# Residue replacements in a minibinder against a cyanobacterial sensor kinase

The target is a two-component sensor histidine kinase from Cyanophyceae, possibly a single domain of it.

Target sequence: MSRFLYETSISYKGYLIIPFLLARMGGQMIYSYALLAEEGYKNDLHKAINPSEICSNNLKEMIKIAQQHINEQEKSSDLEKNDYFEERYTYQNNLIIIHQEYQKCFYDHYPPNELRNIAAPTLFLDANDCMNWIQQKLSRHQVKWA

Starting binder sequence: SKVFRVRVRFRARGPDGSEYDKERTVRFINLTKEQVLQLMKRMATDPGLLRQLFPDDLPEGVEEVEVELIGAEDEDD

Here is the predicted structure of the unmutated complex.
């Protein structure tokens, strides 16, 4: 898989829109996108790759295309709430999504080149502990490879 | 300016030797015709690119890839 552009991701109506580079053509970048859904595998669009079947050389346009596809879904008759993807961070092109419930914190971790969730090994007290732990883990592996 | 519709046909072969044909379309916007034609050549020769375009359709091997430009819609101006 090509590198996901997690830093450009947009949370929208219970989805996370994640652009990725499909190809380079003479200095131009051609984009596609992927989706994560807050319902996980209960939603057929979870981890879907470009269900719009449209590619563009413009990143902002790819995001609008993804939003239009999401708008065509009859998903949110229920109007609140929680933005499942709101607390997210990127670190060395990894995506970390923080989840806090009451007195516990955990994360989802997606590596740079695949949408495979590497779940946290334990629960943490807060988001700072989550981020400190994952950054230390990634820094040790990066030093080994760089 | 233009929207280019590209049809990709490929023959997949399962581990038991059975063959089946697949057909998919994709649209490219904000590209010139020359760029789309170059991309089509890469689709015909690079299975990695096809897997990024249609990941659910290419679980095994891919053979006999045919790529065809089936439409060029006029721009909105």
């Amino acid at each position: 898989m090509s590198r996901f552009l997690y830093e450009t991701s947009i949370s929208y109506k219970g989805y996370l829109i994640i652009p990725f580079l499909l190809a380079r053509m003479g200095g131009q970048m051609i984009y596609s996108y992927a989706l994560l859904a807050e319902e996980g595998y209960k939603n057929d669009l979870h981890k879907a790759i470009n269900p719009s079947e449209i590619c563009s050389n413009n990143l902002k346009e790819m995001i609008k295309i993804a939003q239009q596809h999401i708008n065509e879904q009859e998903k949110s008759s229920d109007l609140e709430k929680n933005d499942y993807f709101e607390e997210r961070y990127t670190y060395q092109n990894n995506l970390i999504i923080i989840h806090q419930e009451y007195q516990k914190c955990f994360y989802d971790h997606y590596p740079p080149n695949e949408l495979r969730n590497i779940a946290a090994p334990t629960l943490f007290l807060d988001a700072n502990d989550c981020m400190n732990w994952i950054q230390q883990k990634l820094s040790r592996h990066q030093v080994k490879w760089a | 300016s233009k929207v280019f519709r590209v049809r990709v046909r490929f023959r997949a072969r399962g581990p038991d030797g059975s063959e089946y044909d697949k057909e998919r379309t994709v649209r490219f916007i904000n590209l010139t015709k020359e760029q789309v034609l170059q991309l089509m050549k890469r689709m015909a020769t690079d299975p990695g690119l096809l897997r990024q375009l249609f990941p659910d359709d290419l679980p095994e091997g891919v053979e006999e890839v045919e790529v065809e430009l089936i439409g060029a819609e006029d721009e909105d101006d």

All structures and binding outcomes described here are computed predictions rather than measurements.

## Trial 1: L49W

Binder L49, in the second helix, packs against target L22. Introduced into the starting design, L49W conserves the predicted affinity, so that design remains the current lead. Tryptophan keeps the packing and hydrogen-bonds to the L22 backbone, but binder R42 loses its target contacts, which may cancel the gain.

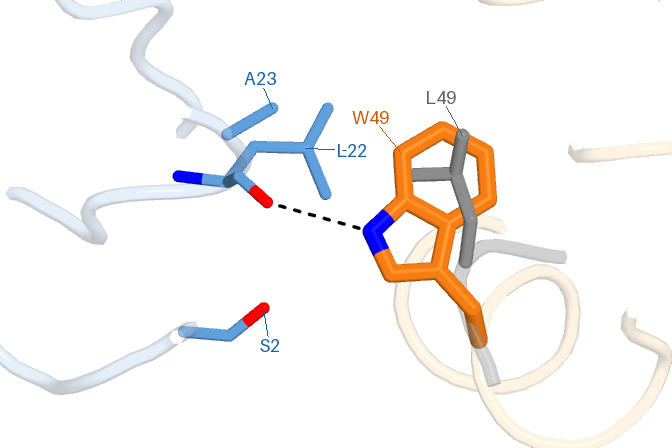
L49W beside target S2, L22 and A23, with the old side chain gray, the new one orange and target residues blue. Dashes in these pictures mark polar contacts in a single prediction; the description keeps to bonds found in a majority of the models.

## Trial 2: N30M

Binder loop residue N30 hydrogen-bonds to target S56 and E61 and, through its backbone, to N57. Relative to the current lead, N30M barely alters the predicted association and is not retained. Methionine keeps the backbone bond and packs on target N58 and E61, suggesting that the side-chain hydrogen bonds are replaceable.

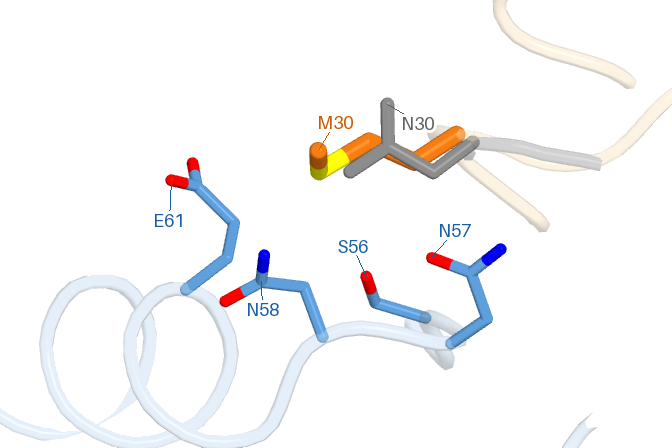
N30M with target S56, N57, N58 and E61.

## Trial 3: L31N and Q52I

Binder loop residue L31 packs on target I30 and N57, while Q52, in the second helix, hydrogen-bonds to target S2. The binder bearing both replacements is predicted to bind far worse than the current lead. No reliable pose emerges, so lost nonpolar packing and a lost hydrogen bond both remain possible causes.

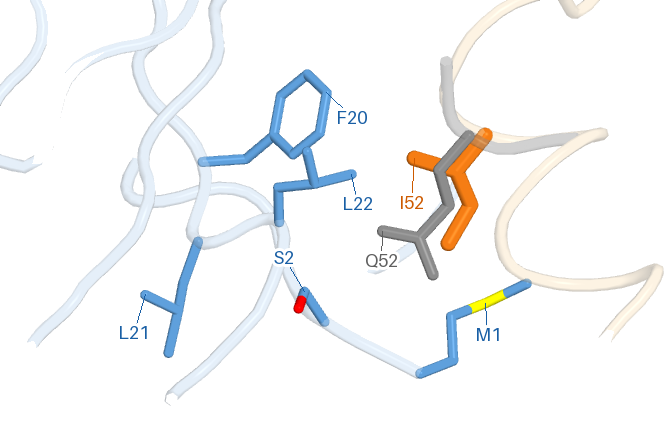
Q52I near target S2, F20 and L22.

## Trial 4: R27Y, F28N and Q35Y

In the binder's second strand, R27 pairs with the backbone of target E53 and C55 and packs on I54, while F28 rests on C55. Binder Q35, in the first helix, grazes target M25 and Q28. Together, the replacements severely compromise the predicted affinity. The complex cannot be modelled confidently, and no single culprit can be identified.

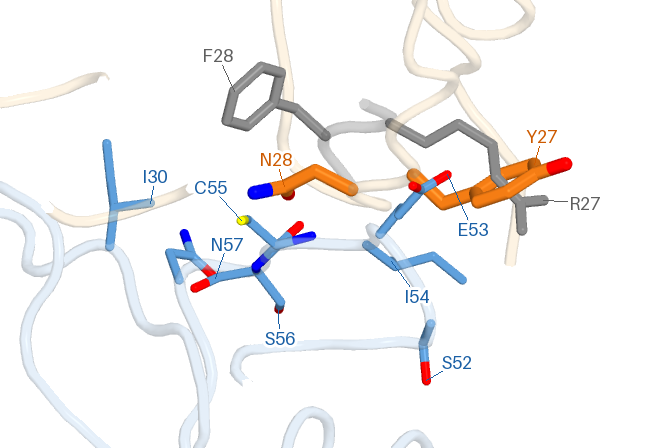
R27Y and F28N overlaid on the earlier design's pose, near target E53, I54 and C55.

## Trial 5: F28L, L39I and P55W

Binder F28 contacts target C55, helical L39 contacts target M25 and I30, and loop residue P55 contacts target I49. Relative to the current lead, these replacements greatly weaken the predicted association. The pose is uncertain, but since all the new residues are hydrophobic, shape may matter as much as nonpolar character.

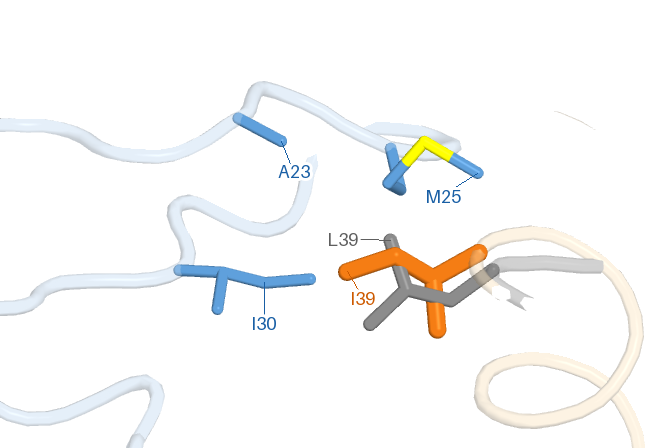
L39I with target A23, M25 and I30.

## Trial 6: V26R and I29L

On the binder's second strand, V26 lightly touches target E53 and C55, while I29 pairs with the C55 backbone and packs on I54, S56 and E61. The variant is predicted to bind worse than the current lead. Arginine forms a salt bridge with target E53, but leucine loses the E61 contact. Losing two β-branched residues, which favor strands, may also contribute.

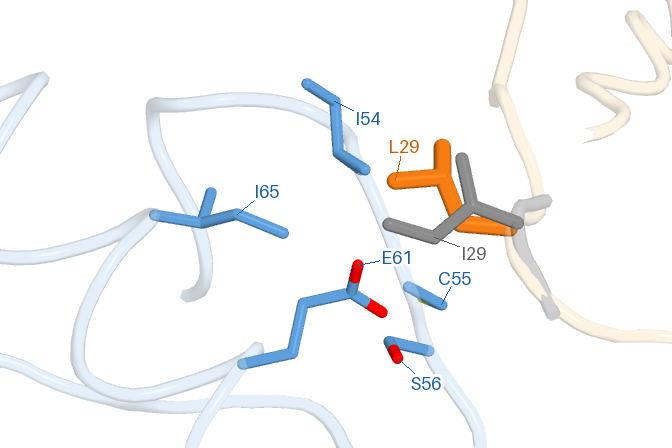
I29L with target I54, C55, S56 and E61.

## Trial 7: V26A, N30D and L31V

Binder V26 grazes target E53 and C55, N30 bonds to target S56, N57 and E61, and L31 packs on target I30 and N57. Introduced together, the replacements compromise the predicted affinity. Aspartate places a negative charge beside target E61, and valine no longer reaches target I30; either could explain the decline.

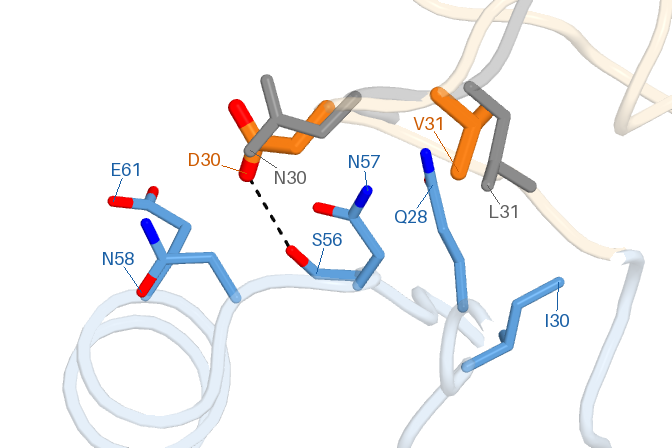
N30D and L31V with target I30, S56, N57 and E61.

## Trial 8: Q52R

Binder Q52 hydrogen-bonds to target S2. Relative to the current lead, Q52R strengthens the predicted association and is carried forward. Arginine packs on target S2 and L22 and hydrogen-bonds to the L22 backbone. Its long chain and polar tip probably suit a site offering both nonpolar surface and an accessible carbonyl.

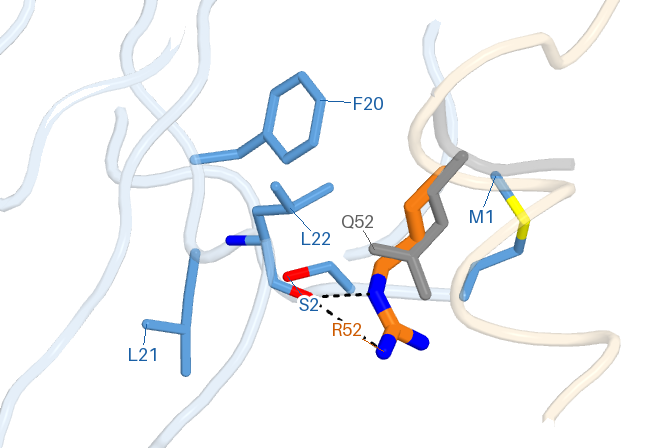
Q52R with target S2, F20 and L22.

## Trial 9: R27L and R52N

Binder R27 pairs with the target strand and packs on I54, while R52 engages target S2 and L22. The binder bearing both replacements is expected to bind worse than the current lead. Leucine preserves the contacts of R27, whereas asparagine shifts to target R3 and F20. Losing L22 is the likelier cause, although it is not isolated.

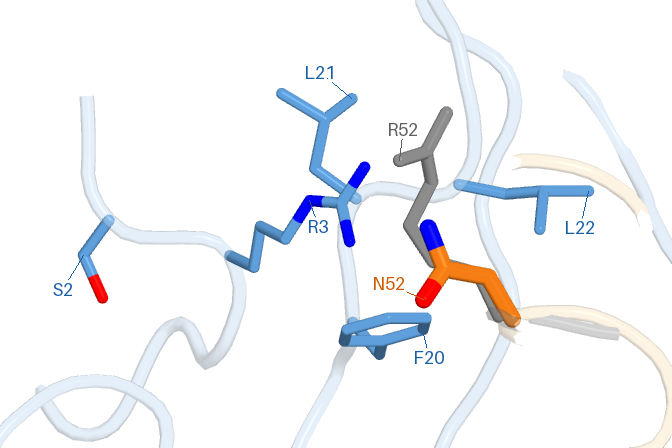
R52N with target S2, R3, F20 and L22.

## Trial 10: L49T

Binder L49 lies against target L22. Introduced alone, L49T compromises the predicted affinity. Threonine scarcely reaches L22. Since tryptophan is tolerated, the position appears to need a sizeable hydrophobic side chain.

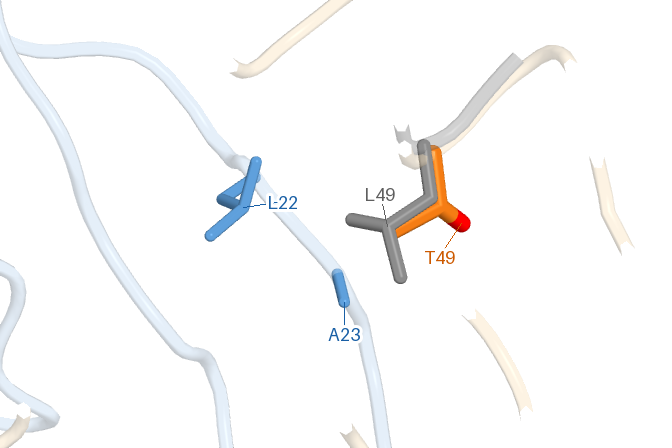
L49T with target L22 and A23.

## Trial 11: I29L, R42H and L49K

Binder I29 lies along target I54, C55, S56 and E61; R42, in the first helix, hydrogen-bonds to the target R24 backbone; and L49 covers target L22. Relative to the current lead, the replacements sharply weaken the predicted association. No dependable pose results. A charge beside target L22 is one plausible, unisolated cause.

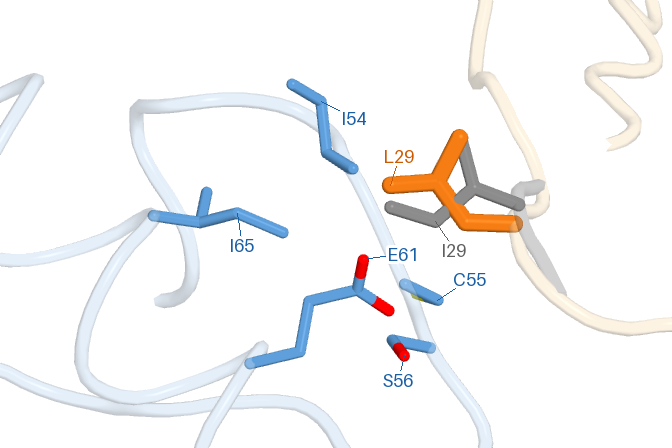
I29L near target I54, S56, E61 and I65.

## Trial 12: V8I, I29K and N30G

Binder V8, in the first strand, makes no stable target contact. Binder I29 pairs with target C55 and packs on I54, S56 and E61, while N30 bonds to S56, N57 and E61. The variant is predicted to bind better and becomes the current lead.

Lysine forms a salt bridge with target E61 and extends the backbone pairing to N57. Glycine keeps its own backbone bond to N57, and I8 stays clear of the target. Complementary charge and longer strand pairing plausibly help, although the credit belongs to the set.

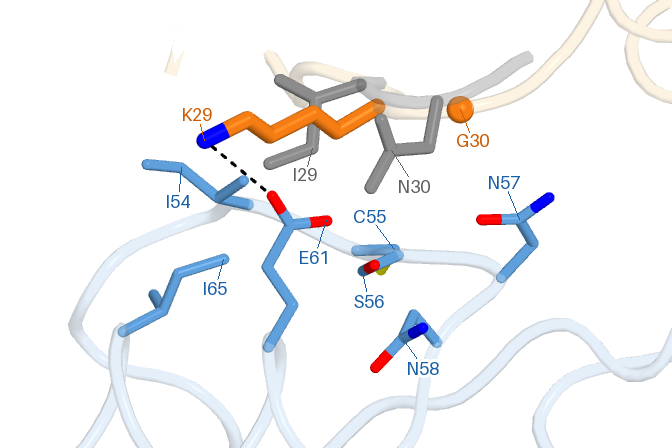
I29K and N30G with target C55, S56, N57 and E61.

## Trial 13: L31K and P55V

Binder L31 packs on target I30, and P55 on target I49. Introduced together, the replacements severely compromise the predicted affinity. No pose is trustworthy, but as in trial 3, a polar residue at binder position 31 may be unsuited to target I30.

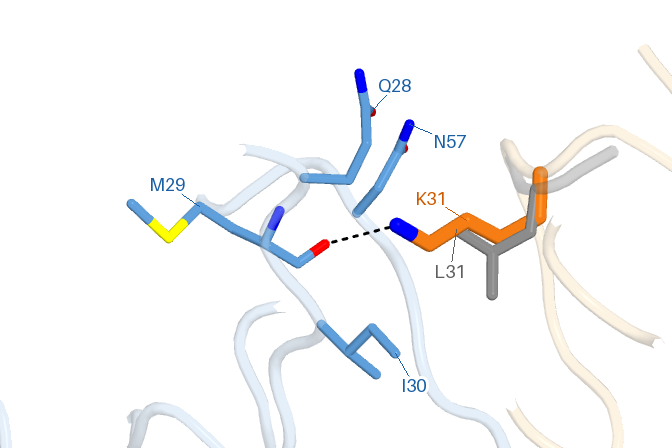
L31K near target Q28, I30 and N57.

## Trial 14: L31G

Here only binder L31, which covers target I30, is replaced. Relative to the current lead, L31G greatly weakens the predicted association. Glycine loses I30 and only brushes target N57. The leucine therefore seems to be an anchor, perhaps also steadying the loop.

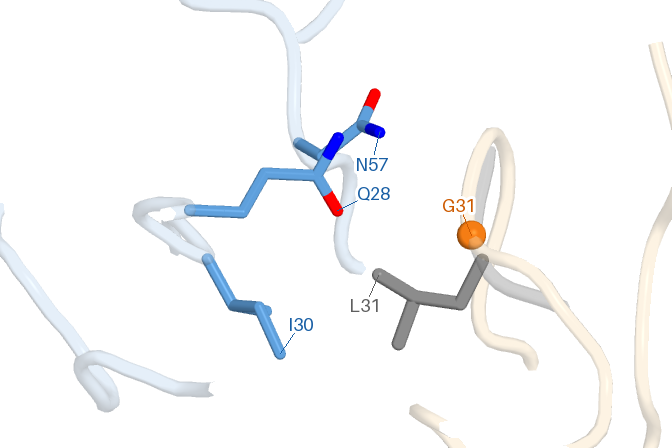
L31G with target Q28, I30 and N57.

## Trial 15: Q35V and P55G

Binder Q35 grazes target M25 and Q28, and P55 packs on target I49. The binder bearing both replacements is predicted to bind better and becomes the current lead.

Valine packs on target M25, G26 and Q28, while binder G30, L31 and T32 gain contacts with Q28. Glycine largely gives up target I49; binder R42 loses its hydrogen bond, and R52 its packing on target L22. A compact residue at position 35 may let the neighboring loop settle closer, although P55G could contribute.

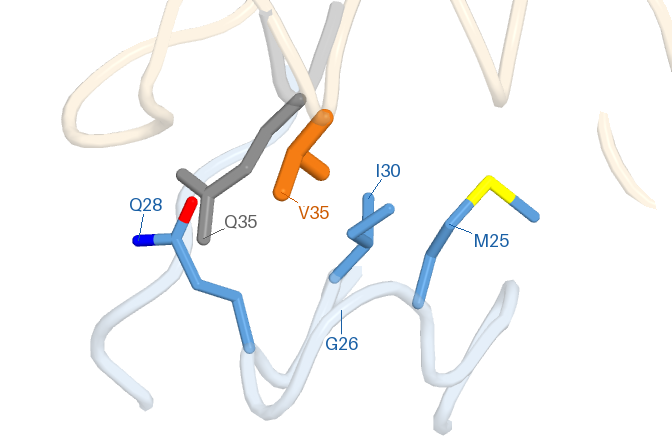
Q35V with target M25, G26 and Q28.

## Trial 16: R24K and V35T

Binder R24, in the second strand, forms a salt bridge with target E53, and V35 packs on target M25, G26 and Q28. Introduced together, the replacements conserve the predicted affinity and are not retained. Lysine keeps the salt bridge, while threonine trades the G26 contact for a hydrogen bond to Q28. Preserved charge and shape probably explain the tolerance.

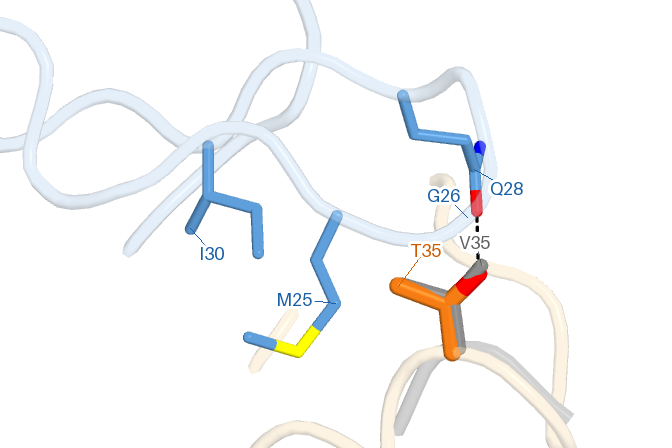
V35T with target M25, G26 and Q28.

## Trial 17: L31V, L53Y and G55F

Binder L31 packs on target Q28, I30 and N57, helical L53 on target L22, and G55 lies loosely near target I49. Relative to the current lead, the replacements weaken the predicted association. Tyrosine adds contacts with target F20 and the S2 backbone, but phenylalanine finds no stable partner. Valine keeps only Q28, and binder L39 also loses target I30, so uncovering I30 may outweigh the gains.

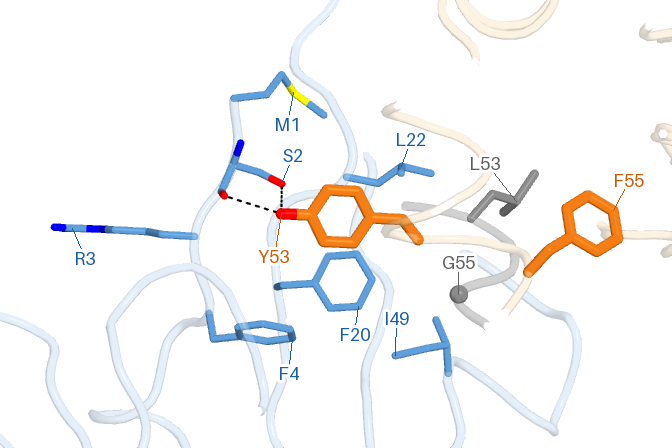
L53Y and G55F with target S2, F20, L22 and I49.

## Trial 18: L31I

Binder L31 sits against target Q28, I30 and N57. The binder bearing L31I is expected to bind about as well as the current lead, which stays unchanged. Isoleucine preserves these contacts, suggesting that size and hydrophobicity matter more here than branching.

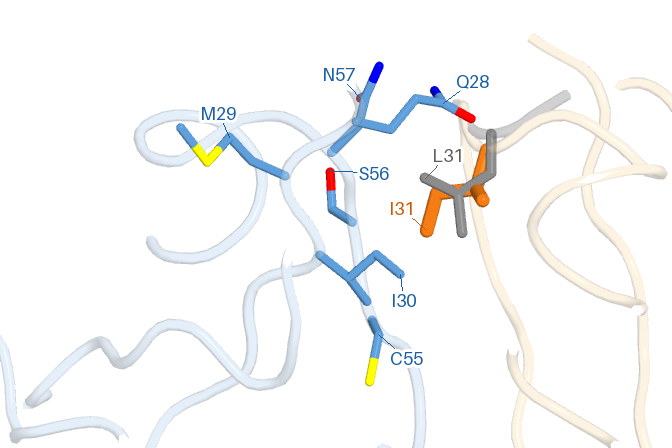
L31I with target Q28, I30 and N57.

## The resulting design

The best design, from trial 15, carries V8I, I29K, N30G, Q35V, Q52R and P55G. It has a confidently modelled interface and is predicted to bind far better than the starting design.

Final binder sequence: SKVFRVRIRFRARGPDGSEYDKERTVRFKGLTKEVVLQLMKRMATDPGLLRRLFGDDLPEGVEEVEVELIGAEDEDD

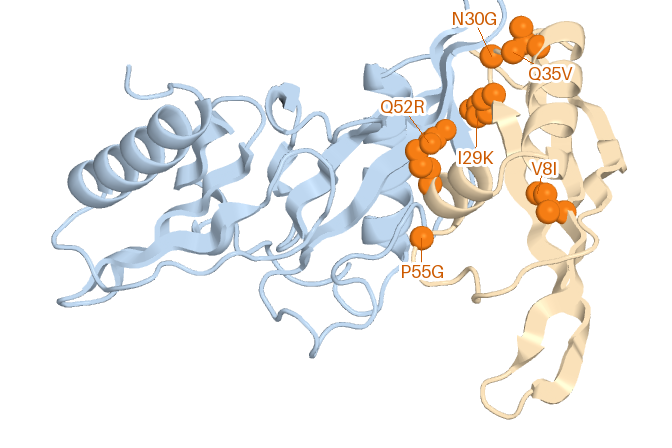
The whole final complex, with the target pale blue, the binder pale orange and side chains that differ from the start as orange spheres.

## What the target wants from a binder

The predictions favor a binder strand whose residues 27 and 29 pair with the target backbone at E53, C55 and N57, with F28 packed alongside. Positive residues at binder positions 24 and 29 complement target E53 and E61. Position 30 appears to work mainly through its backbone and accepts glycine or methionine, whereas an acidic residue near target E61 seems best avoided.

Around target M25, Q28 and I30, the models favor leucine or isoleucine at binder position 31 and compact valine or threonine at 35, supported by binder Q38, L39 and R42. At target L22, they favor a large hydrophobic residue at binder position 49, L53 beside it, and arginine at 52 to reach the target backbone. Packing on target I49 appears dispensable. The clearest predicted liabilities are small side chains at binder positions 31 and 49, and probably polar ones, which leave target I30 and L22 without a nonpolar partner.